# Nanobody substitutions against a Cellvibrio DUF5329 protein

A tyrosine sits among lysines on a helical stretch of the target, a DUF5329 domain-containing protein from an unclassified Cellvibrio. The binder is a nanobody of 117 residues. All structures and binding effects described here come from computation, not from measurement.

Target sequence: MKHILSLVLLSLCFATHAEDLDLSTKQEIEHLFNYLKDSGCEFNRNGTWYGSSEAVNHLRKKYDYLVGKGMLTSSEAFIQKAASESSMSGKPYQVKCAEKEVVLSSLWFTAELKKYRNSHSR

Starting nanobody: QVQLQESGGGLVQPGGSLRLSCAASGSISSGDDVGWYRQAPGKQREPVAISLRPDFLEYAEPVKGRFTISRDNAQNKVYLQMNSLKPEDTAVYYCWLKKLRAPGPSWGQGTQVTVSS

Predicted structure:
């Protein structure tokens, strides 16, 4: 009767194991994107300050690149490989929020990831 | 190991244009990274343009809006279109290619670009 299901299930299992980030990592990275988007902060890339919307746009393109190369295994890898420094110059990205001191983007995102995990892991 | 050869350099007046070409001896795949560097006399080699996959492009600030990197994977070529050239663009231009799984990039031999009246 339903012997077709066996073939389809085997194909789907094969397709999903090698290439996808797990759901919790995707949720963490999406939170980090929303955190930047809603921050109202400025983001320094290669010496130029960008608004949060432009910064999200840039980091999403890097995220898509890294996913396409199979180079993302965790939220920490996203912060390190996409959100920490320029692929062009190697210069660290920086974040400036209103009247606060400029901080490294890597530290800014890492602090938020820790907060997110503390509120969701329990 | 992939061999790279640049061409299309030369002497051009300020405001002029040149199109550099880089021929690869092997395949260029959509998963590969390509780019252009330059080295002016007495200076260190610096990045000009990179293409991380065909759809993620990044340019050095001095060349944004004037230079465009592109590739033709069917012909195993990388291009740099240089418009509105300035004297400070004078340099030897090198292409490079990093295959997805290679330990490091391959470099071309370079082509001279001279922008002078």
């Amino acid at each position: 009767m339903k012997h077709i299901l066996s073939l389809v299930l085997l194909s789907l299992c094969f397709a999903t194991h090698a290439e996808d980030l797990d759901l919790s990592t995707k949720q963490e990275i999406e939170h980090l994107f929303n955190y930047l988007k809603d921050s109202g902060c400025e983001f320094n890339r290669n010496g130029t300050w960008y608004g949060s919307s432009e910064a999200v746009n840039h980091l999403r393109k890097k995220y898509d690149y890294l996913v396409g190369k199979g180079m993302l295994t965790s939220s920490e890898a996203f912060i390190q490989k996409a959100a920490s420094e320029s692929s062009m110059s190697g210069k660290p990205y920086q974040v400036k929020c209103a009247e606060k001191e400029v901080v490294l983007s890597s530290l800014w995102f890492t602090a938020e990831l820790k907060k997110y995990r503390n509120s969701h892991s329990r | 190991q992939v061999q790279l050869q640049e061409s299309g350099g030369g002497l051009v007046q300020p405001g002029g244009s040149l199109r550099l070409s880089c021929a690869a001896s092997g395949s260029i795949s959509s998963g590969d990274d390509v780019g252009w560097y330059r080295q002016a006399p007495g200076k260190q080699r610096e990045p000009v343009a990179i293409s991380l996959r065909p759809d993620f492009l990044e340019y050095a600030e001095p060349v944004k809006g004037r230079f465009t990197i592109s590739r033709d994977n069917a012909q195993n070529k990388v291009y740099l279109q240089m418009n509105s050239l300035k004297p400070e663009d004078t340099a030897v231009y090198y292409c490079w290619l990093k295959k997805l799984r290679a330990p490091g990039p391959s470099w071309g031999q370079g082509t001279q670009v001279t922008v002078s009246s």

Residues are numbered sequentially along each chain, not by an antibody scheme. Every substitution is in the binder, and each mutant is built on and compared with the baseline, the best design so far. The first baseline is the starting nanobody, which has no reliably modelled position on the target.

## 1. Leu52Ile

Does Leu52Ile, in CDR2, make the nanobody bind more tightly? No, predicted binding is weaker. Isoleucine keeps the hydrophobic bulk but branches closer to the backbone. Neither design docks convincingly, so no contact can explain the difference.

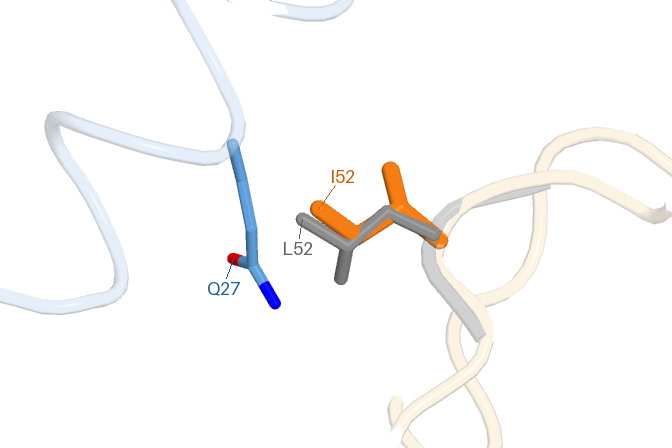
Leu52Ile near target Gln27, with the old binder laid onto the new pose, the old side chain gray, the new one orange and target residues blue. Throughout, dashed lines are the polar contacts of just the one model drawn; a bond that most other predictions lack is treated as absent in the text.

## 2. Phe56Tyr

Which binds more strongly, the CDR2 mutant Phe56Tyr or the baseline? The baseline is predicted to. Tyrosine adds a hydroxyl to the ring, but the binder's placement is uncertain with or without it, leaving the cause open.

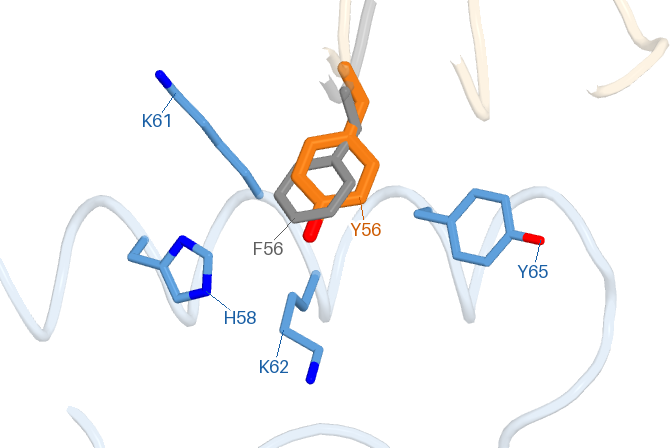
Phe56Tyr with target His58, Lys61, Lys62 and Tyr65.

## 3. Asp33Tyr

Should Asp33Tyr, in CDR1, be avoided? Yes, computed binding drops. A small acid gives way to a large neutral ring, and there is still no dependable interface in which to judge the exchange.

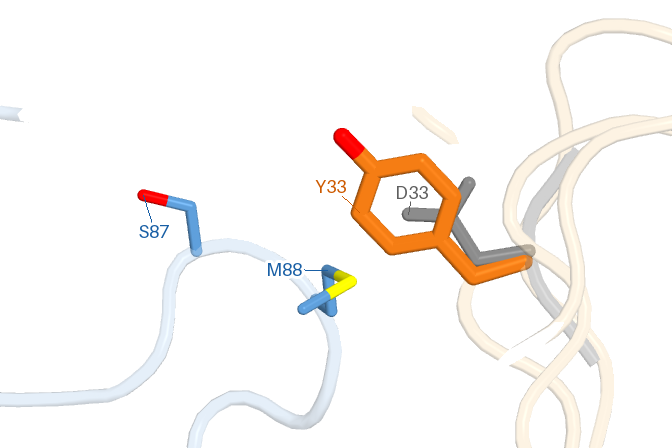
Asp33Tyr with target Ser87 and Met88, the old binder laid onto the new pose.

## 4. Leu52Ile and Leu100Tyr

Does Leu52Ile give tighter binding when joined by Leu100Tyr in CDR3? No, the pair is predicted to bind more weakly than the baseline. The docking remains unresolved, and since Leu52Ile is unfavorable alone, little can be concluded about the tyrosine.

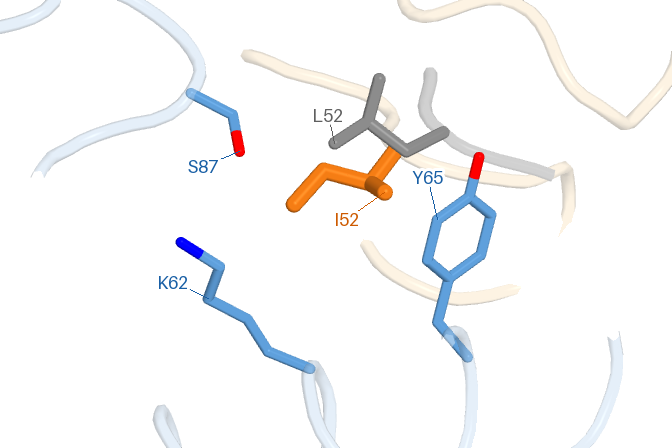
Leu52Ile with target Lys62, Tyr65 and Ser87.

## 5. Arg53Pro and Leu57Ile

How does a mutant with Arg53Pro and Leu57Ile, both in CDR2, rank against the baseline? It appears far stronger in the prediction and becomes the new baseline, carrying both substitutions forward.

The nanobody now settles into a defined position. Pro53 rests against target Tyr65, while Ile57 makes no consistent contact with the target. Proline restricts the backbone and offers a nonpolar ring to the aromatic one, and removing arginine takes a positive charge away from a lysine-rich surface. These effects may help, but Ile57 could also shape the loop, so the credit belongs to the pair.

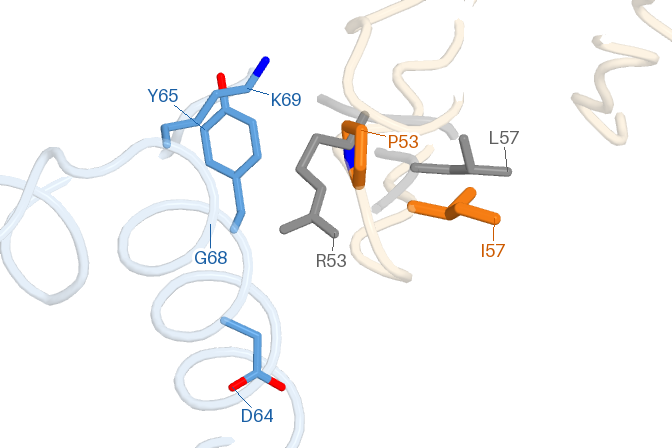
Arg53Pro and Leu57Ile with target Asp64, Tyr65, Gly68 and Lys69.

## 6. Asp33Glu

Is Asp33Glu a substitution to avoid? Yes, predicted binding drops sharply. Binder Asp33 lies against target Tyr65, hydrogen-bonds to it and forms a salt bridge with target Lys69. Glutamate keeps all of this, but the backbone of binder Gly31 loses its hydrogen bond to Lys69. The extra methylene probably displaces CDR1, suggesting that length matters here as well as charge.

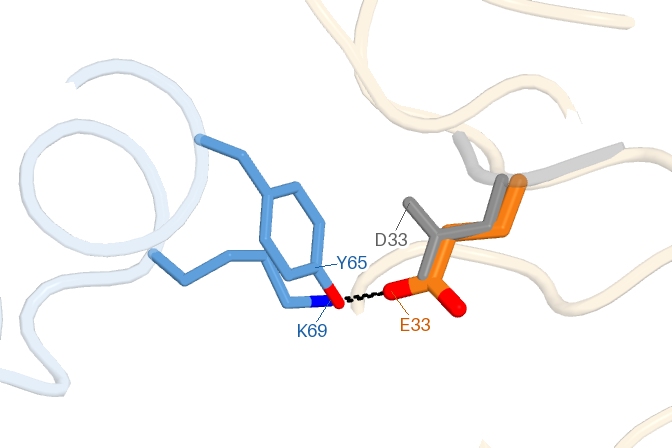
Asp33Glu with target Tyr65 and Lys69.

## 7. Leu52Asp and Asp55Glu

Do Leu52Asp and Asp55Glu in CDR2 tighten binding? No, it is computed to be much weaker. In the baseline, Leu52 leans on target Tyr65, and Asp55 touches target Lys61 while lying near the like-charged target Asp64. The mutant cannot be placed reliably. Putting a charge into a hydrophobic contact is a plausible cost, though the longer acid at 55 may contribute.

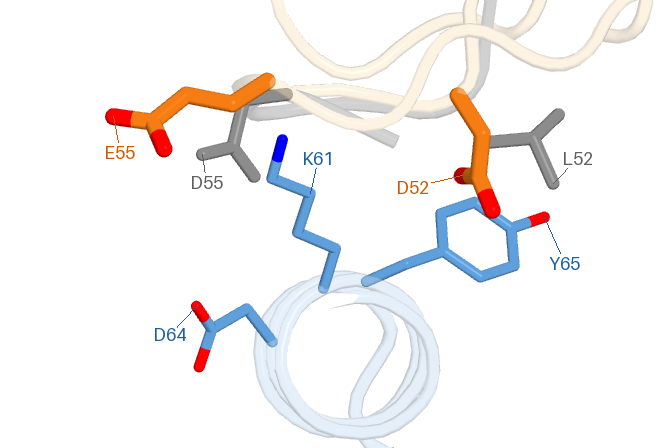
Leu52Asp and Asp55Glu laid onto the earlier pose, with target Lys61, Asp64 and Tyr65.

## 8. Pro53Arg and Phe56Leu

Which holds the target more strongly, the baseline or a mutant with Pro53Arg and Phe56Leu? The baseline does, by a wide predicted margin. Arg53 still meets target Tyr65 and adds a hydrogen bond to the backbone of target Asp64. Phe56 lies against target His58, Lys61 and Lys62, whereas Leu56 exchanges His58 for Tyr65.

Meanwhile, binder Pro54 leaves target Asp64, binder Asp55 leaves target Lys61, and binder Glu58 loses its hydrogen bond to target Asn46. The new bond apparently cannot repay this wider loosening, for which either substitution may be responsible.

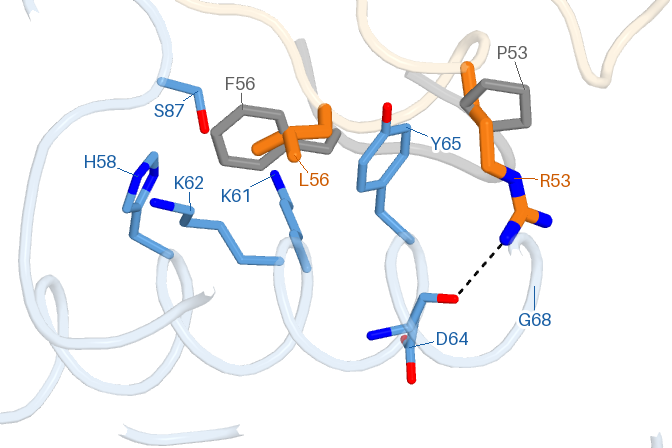
Pro53Arg and Phe56Leu with target His58, Lys61, Lys62, Asp64 and Tyr65.

## 9. Ile50Leu and Pro53Ile

Should the CDR2 pair Ile50Leu and Pro53Ile be avoided? Yes, modelled binding falls. Both positions keep their partners, target Met88 for 50 and target Tyr65 for 53. However, binder Pro54 and Asp55 lose their contacts with target Asp64 and Lys61. Asp55 also escapes the like charge of Asp64, evidently without enough benefit. Staying hydrophobic seems insufficient to preserve the loop's fit.

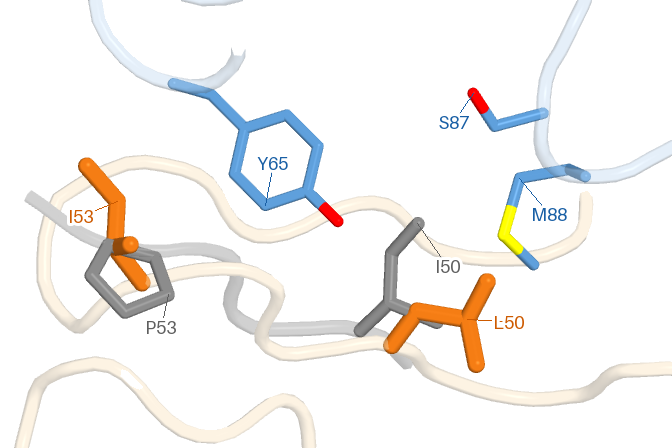
Ile50Leu and Pro53Ile with target Tyr65, Ser87 and Met88.

## 10. Asp33Tyr and Pro54Tyr

Does the nanobody bind more tightly with Asp33Tyr and Pro54Tyr? No, it is expected to bind far more weakly, and its docking becomes uncertain. Tyrosine at 33 cannot make the salt bridge to target Lys69, and at 54 it replaces a compact ring that sits against target Asp64. Either could unseat the binder.

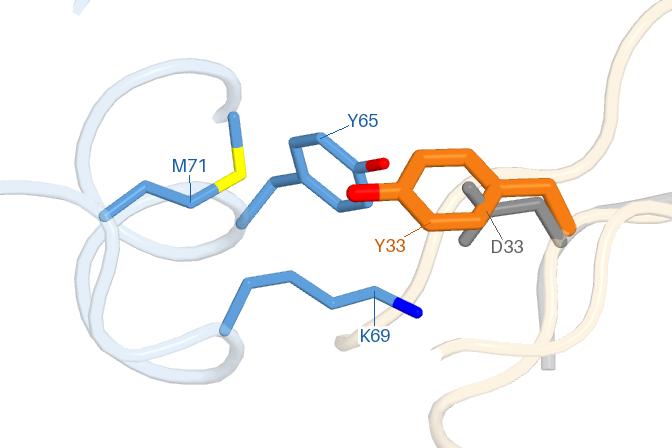
Asp33Tyr laid onto the earlier pose, with target Tyr65, Lys69 and Met71.

## 11. Pro53Leu and Asp55Ser

Where does the combination of Pro53Leu and Asp55Ser rank? The baseline is predicted to bind much more strongly. Leu53 reaches beyond target Tyr65 to Gly68 and Lys69, but Ser55 has no lasting contact in place of the one Asp55 makes with target Lys61. Binder Pro54 also leaves target Asp64. A broader contact at one position seems to be outweighed by losses beside it.

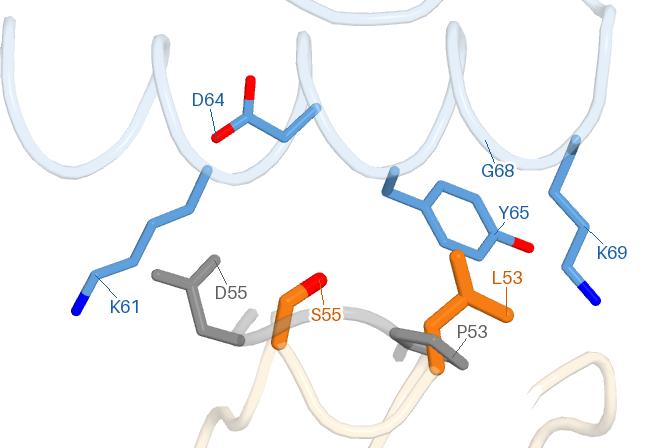
Pro53Leu and Asp55Ser with target Lys61, Asp64, Tyr65, Gly68 and Lys69.

## 12. Asp33Ala

Is Asp33Ala best avoided? Yes, computed binding drops steeply. Alanine can neither hydrogen-bond through its side chain to target Tyr65 nor pair with target Lys69, and the binder no longer has a clear placement. With the glutamate result, this suggests a need for a short acid.

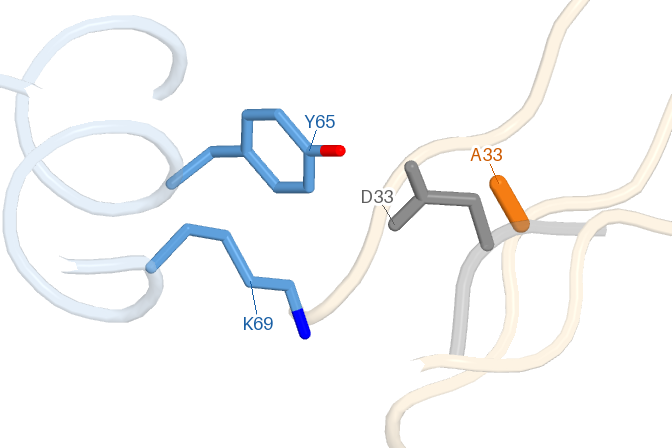
Asp33Ala with target Tyr65 and Lys69.

## 13. Pro53Phe

Does Pro53Phe bind more tightly than the baseline? No, predicted binding is far weaker. An aromatic ring could in principle stack on target Tyr65, where proline sits, yet no trustworthy complex emerges. Added bulk or the loss of proline's backbone restraint may be the reason.

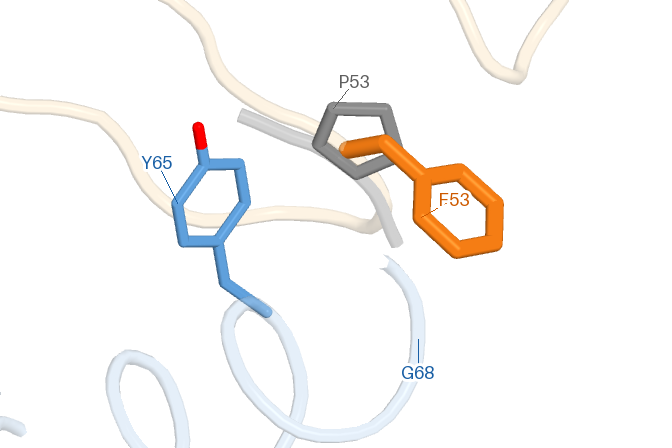
Pro53Phe with target Tyr65 and Gly68.

## 14. Phe56Leu and Glu58Trp

Which is stronger, the baseline or the CDR2 mutant with Phe56Leu and Glu58Trp? The prediction heavily favors the baseline. Binder Glu58 forms a salt bridge with target Arg45, hydrogen-bonds to target Asn46 and touches target Met88. Tryptophan removes that charge, while leucine shrinks the surface offered to target His58, Lys61 and Lys62. The docking becomes unreliable, and the two effects cannot be separated.

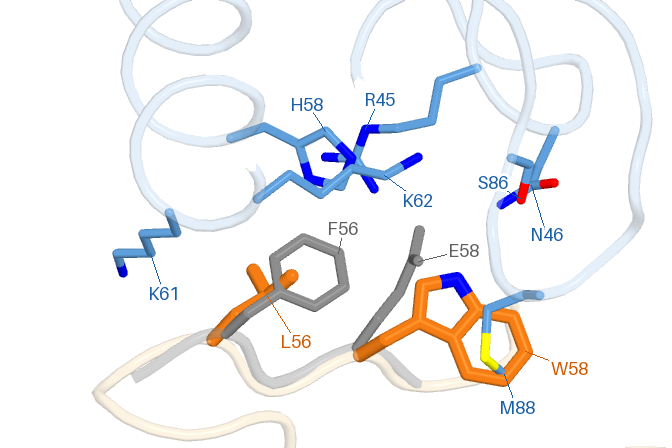
Phe56Leu and Glu58Trp laid onto the earlier pose, with target Arg45, Asn46, His58, Lys61, Lys62 and Met88.

## 15. Pro53Asp

Should Pro53Asp be avoided? Yes, modelled binding falls greatly, and the binder's position is left in doubt. Although the target has lysines nearby, proline's partner is the ring of target Tyr65. A small carboxylate probably covers it poorly and leaves the loop more flexible.

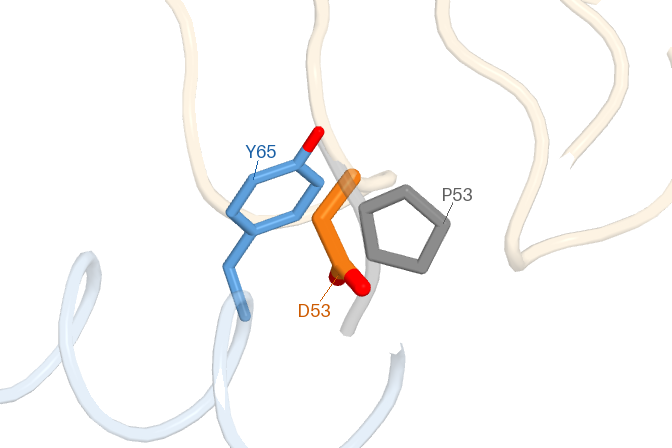
Pro53Asp with target Tyr65.

## 16. Pro54Ile and Phe56Trp

Do Pro54Ile and Phe56Trp together strengthen binding? No, it is predicted to be much weaker. Isoleucine replaces the rigid residue against target Asp64, and tryptophan enlarges the ring beside target Lys61 and Lys62. With no credible docking for the mutant, this result alone cannot say which is costly.

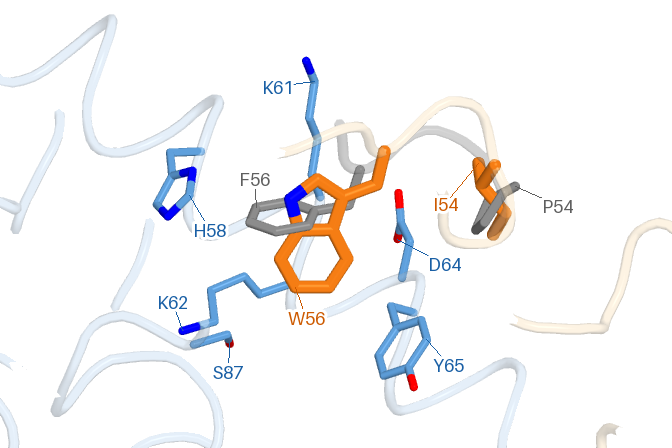
Pro54Ile and Phe56Trp with target His58, Lys61, Lys62, Asp64, Tyr65 and Ser87.

## 17. Phe56Trp

How does Phe56Trp alone rank against the baseline? It appears far stronger in the computation and is carried forward as the new baseline.

Trp56 keeps target Lys61 and Lys62, gives up target His58, and gains target Tyr65 and Ser87. Its broad indole probably lies well along the lysines' hydrocarbon stems while spanning the gap from the helix to the Ser87 loop. The gain comes even though binder Glu58 loses its hydrogen bond to target Asn46. Mutant 16 differs from this one only by Pro54Ile, which identifies that substitution as the harmful one there.

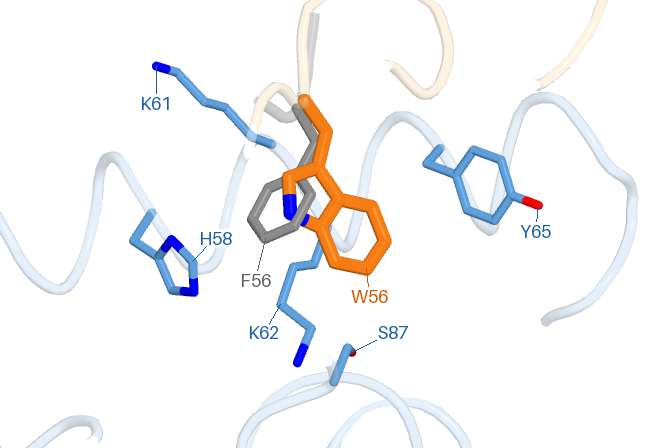
Phe56Trp with target His58, Lys61, Lys62, Tyr65 and Ser87.

## 18. Pro53Glu

Should Pro53Glu be avoided? Yes, expected binding drops a long way. Proline sits against target Tyr65, whereas glutamate only grazes it. As with the other replacements here, the likely cost is losing a compact ring that both meets the tyrosine and restrains the loop.

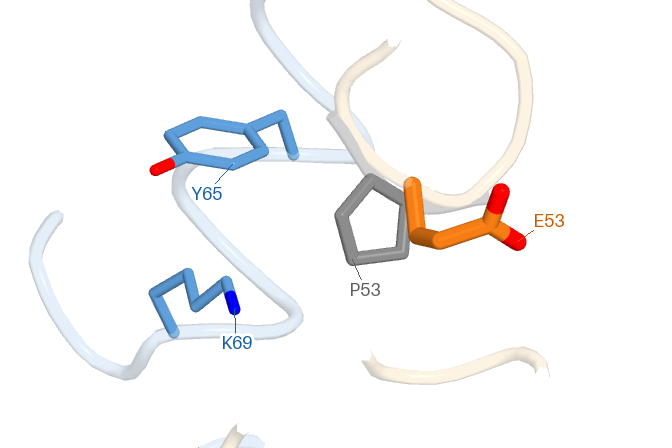
Pro53Glu with target Tyr65 and Lys69.

## 19. Glu58Val

Does Glu58Val give tighter binding than the baseline? No, predicted binding is far weaker, and the complex is no longer well defined. Valine might suit target Met88, but it cannot replace the salt bridge to target Arg45. Both neutral residues tried at binder position 58 accompany large losses, which suggests that the charge matters.

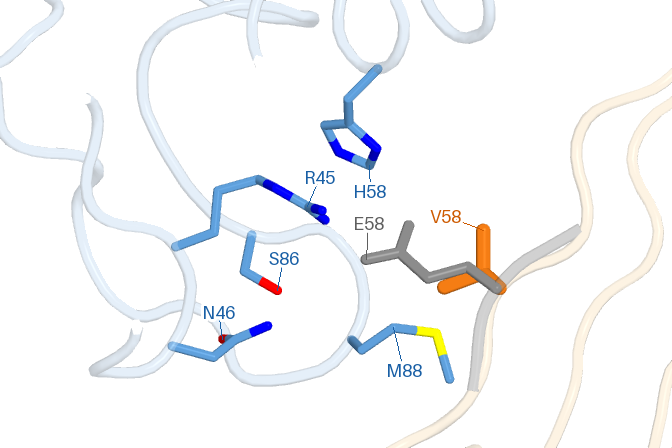
Glu58Val laid onto the earlier pose, with target Arg45, Asn46 and Met88.

## What the target wants

The best design is mutant 17, with Arg53Pro, Phe56Trp and Leu57Ile. Its interface is confidently modelled, and it is predicted to bind far better than the starting nanobody.

Final nanobody: QVQLQESGGGLVQPGGSLRLSCAASGSISSGDDVGWYRQAPGKQREPVAISLPPDWIEYAEPVKGRFTISRDNAQNKVYLQMNSLKPEDTAVYYCWLKKLRAPGPSWGQGTQVTVSS

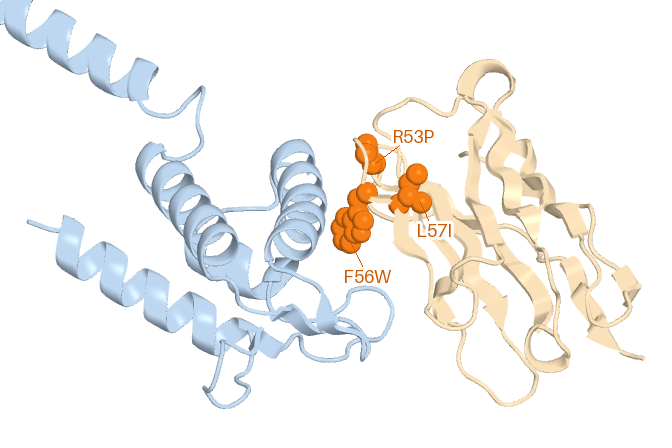
The whole final complex, with the target pale blue, the binder pale orange and side chains that differ from the start as orange spheres.

The predictions favor a binder that surrounds target Tyr65 with nonpolar CDR2 side chains: leucine at 52, proline at 53 and, best of those tried, tryptophan at 56, which also reaches target Lys61, Lys62 and Ser87. They favor keeping binder Pro54 against target Asp64. An acid is preferred on each flank, with the short Asp33 engaging target Tyr65 and Lys69, and Glu58 pairing with target Arg45.

Other modelled contacts are not tested in isolation. Binder Pro47 and Ile50 meet target Met88, Asp55 touches target Lys61, Glu61 touches target Asn46, and Lys64 hydrogen-bonds to target Tyr50. Binder Leu100 and the Gly31 backbone both engage target Lys69.

The predictions argue against replacing either CDR2 proline, lengthening or neutralizing Asp33, and removing the charge at 58. They also caution against trusting an added contact when neighboring binder residues pull away from the target.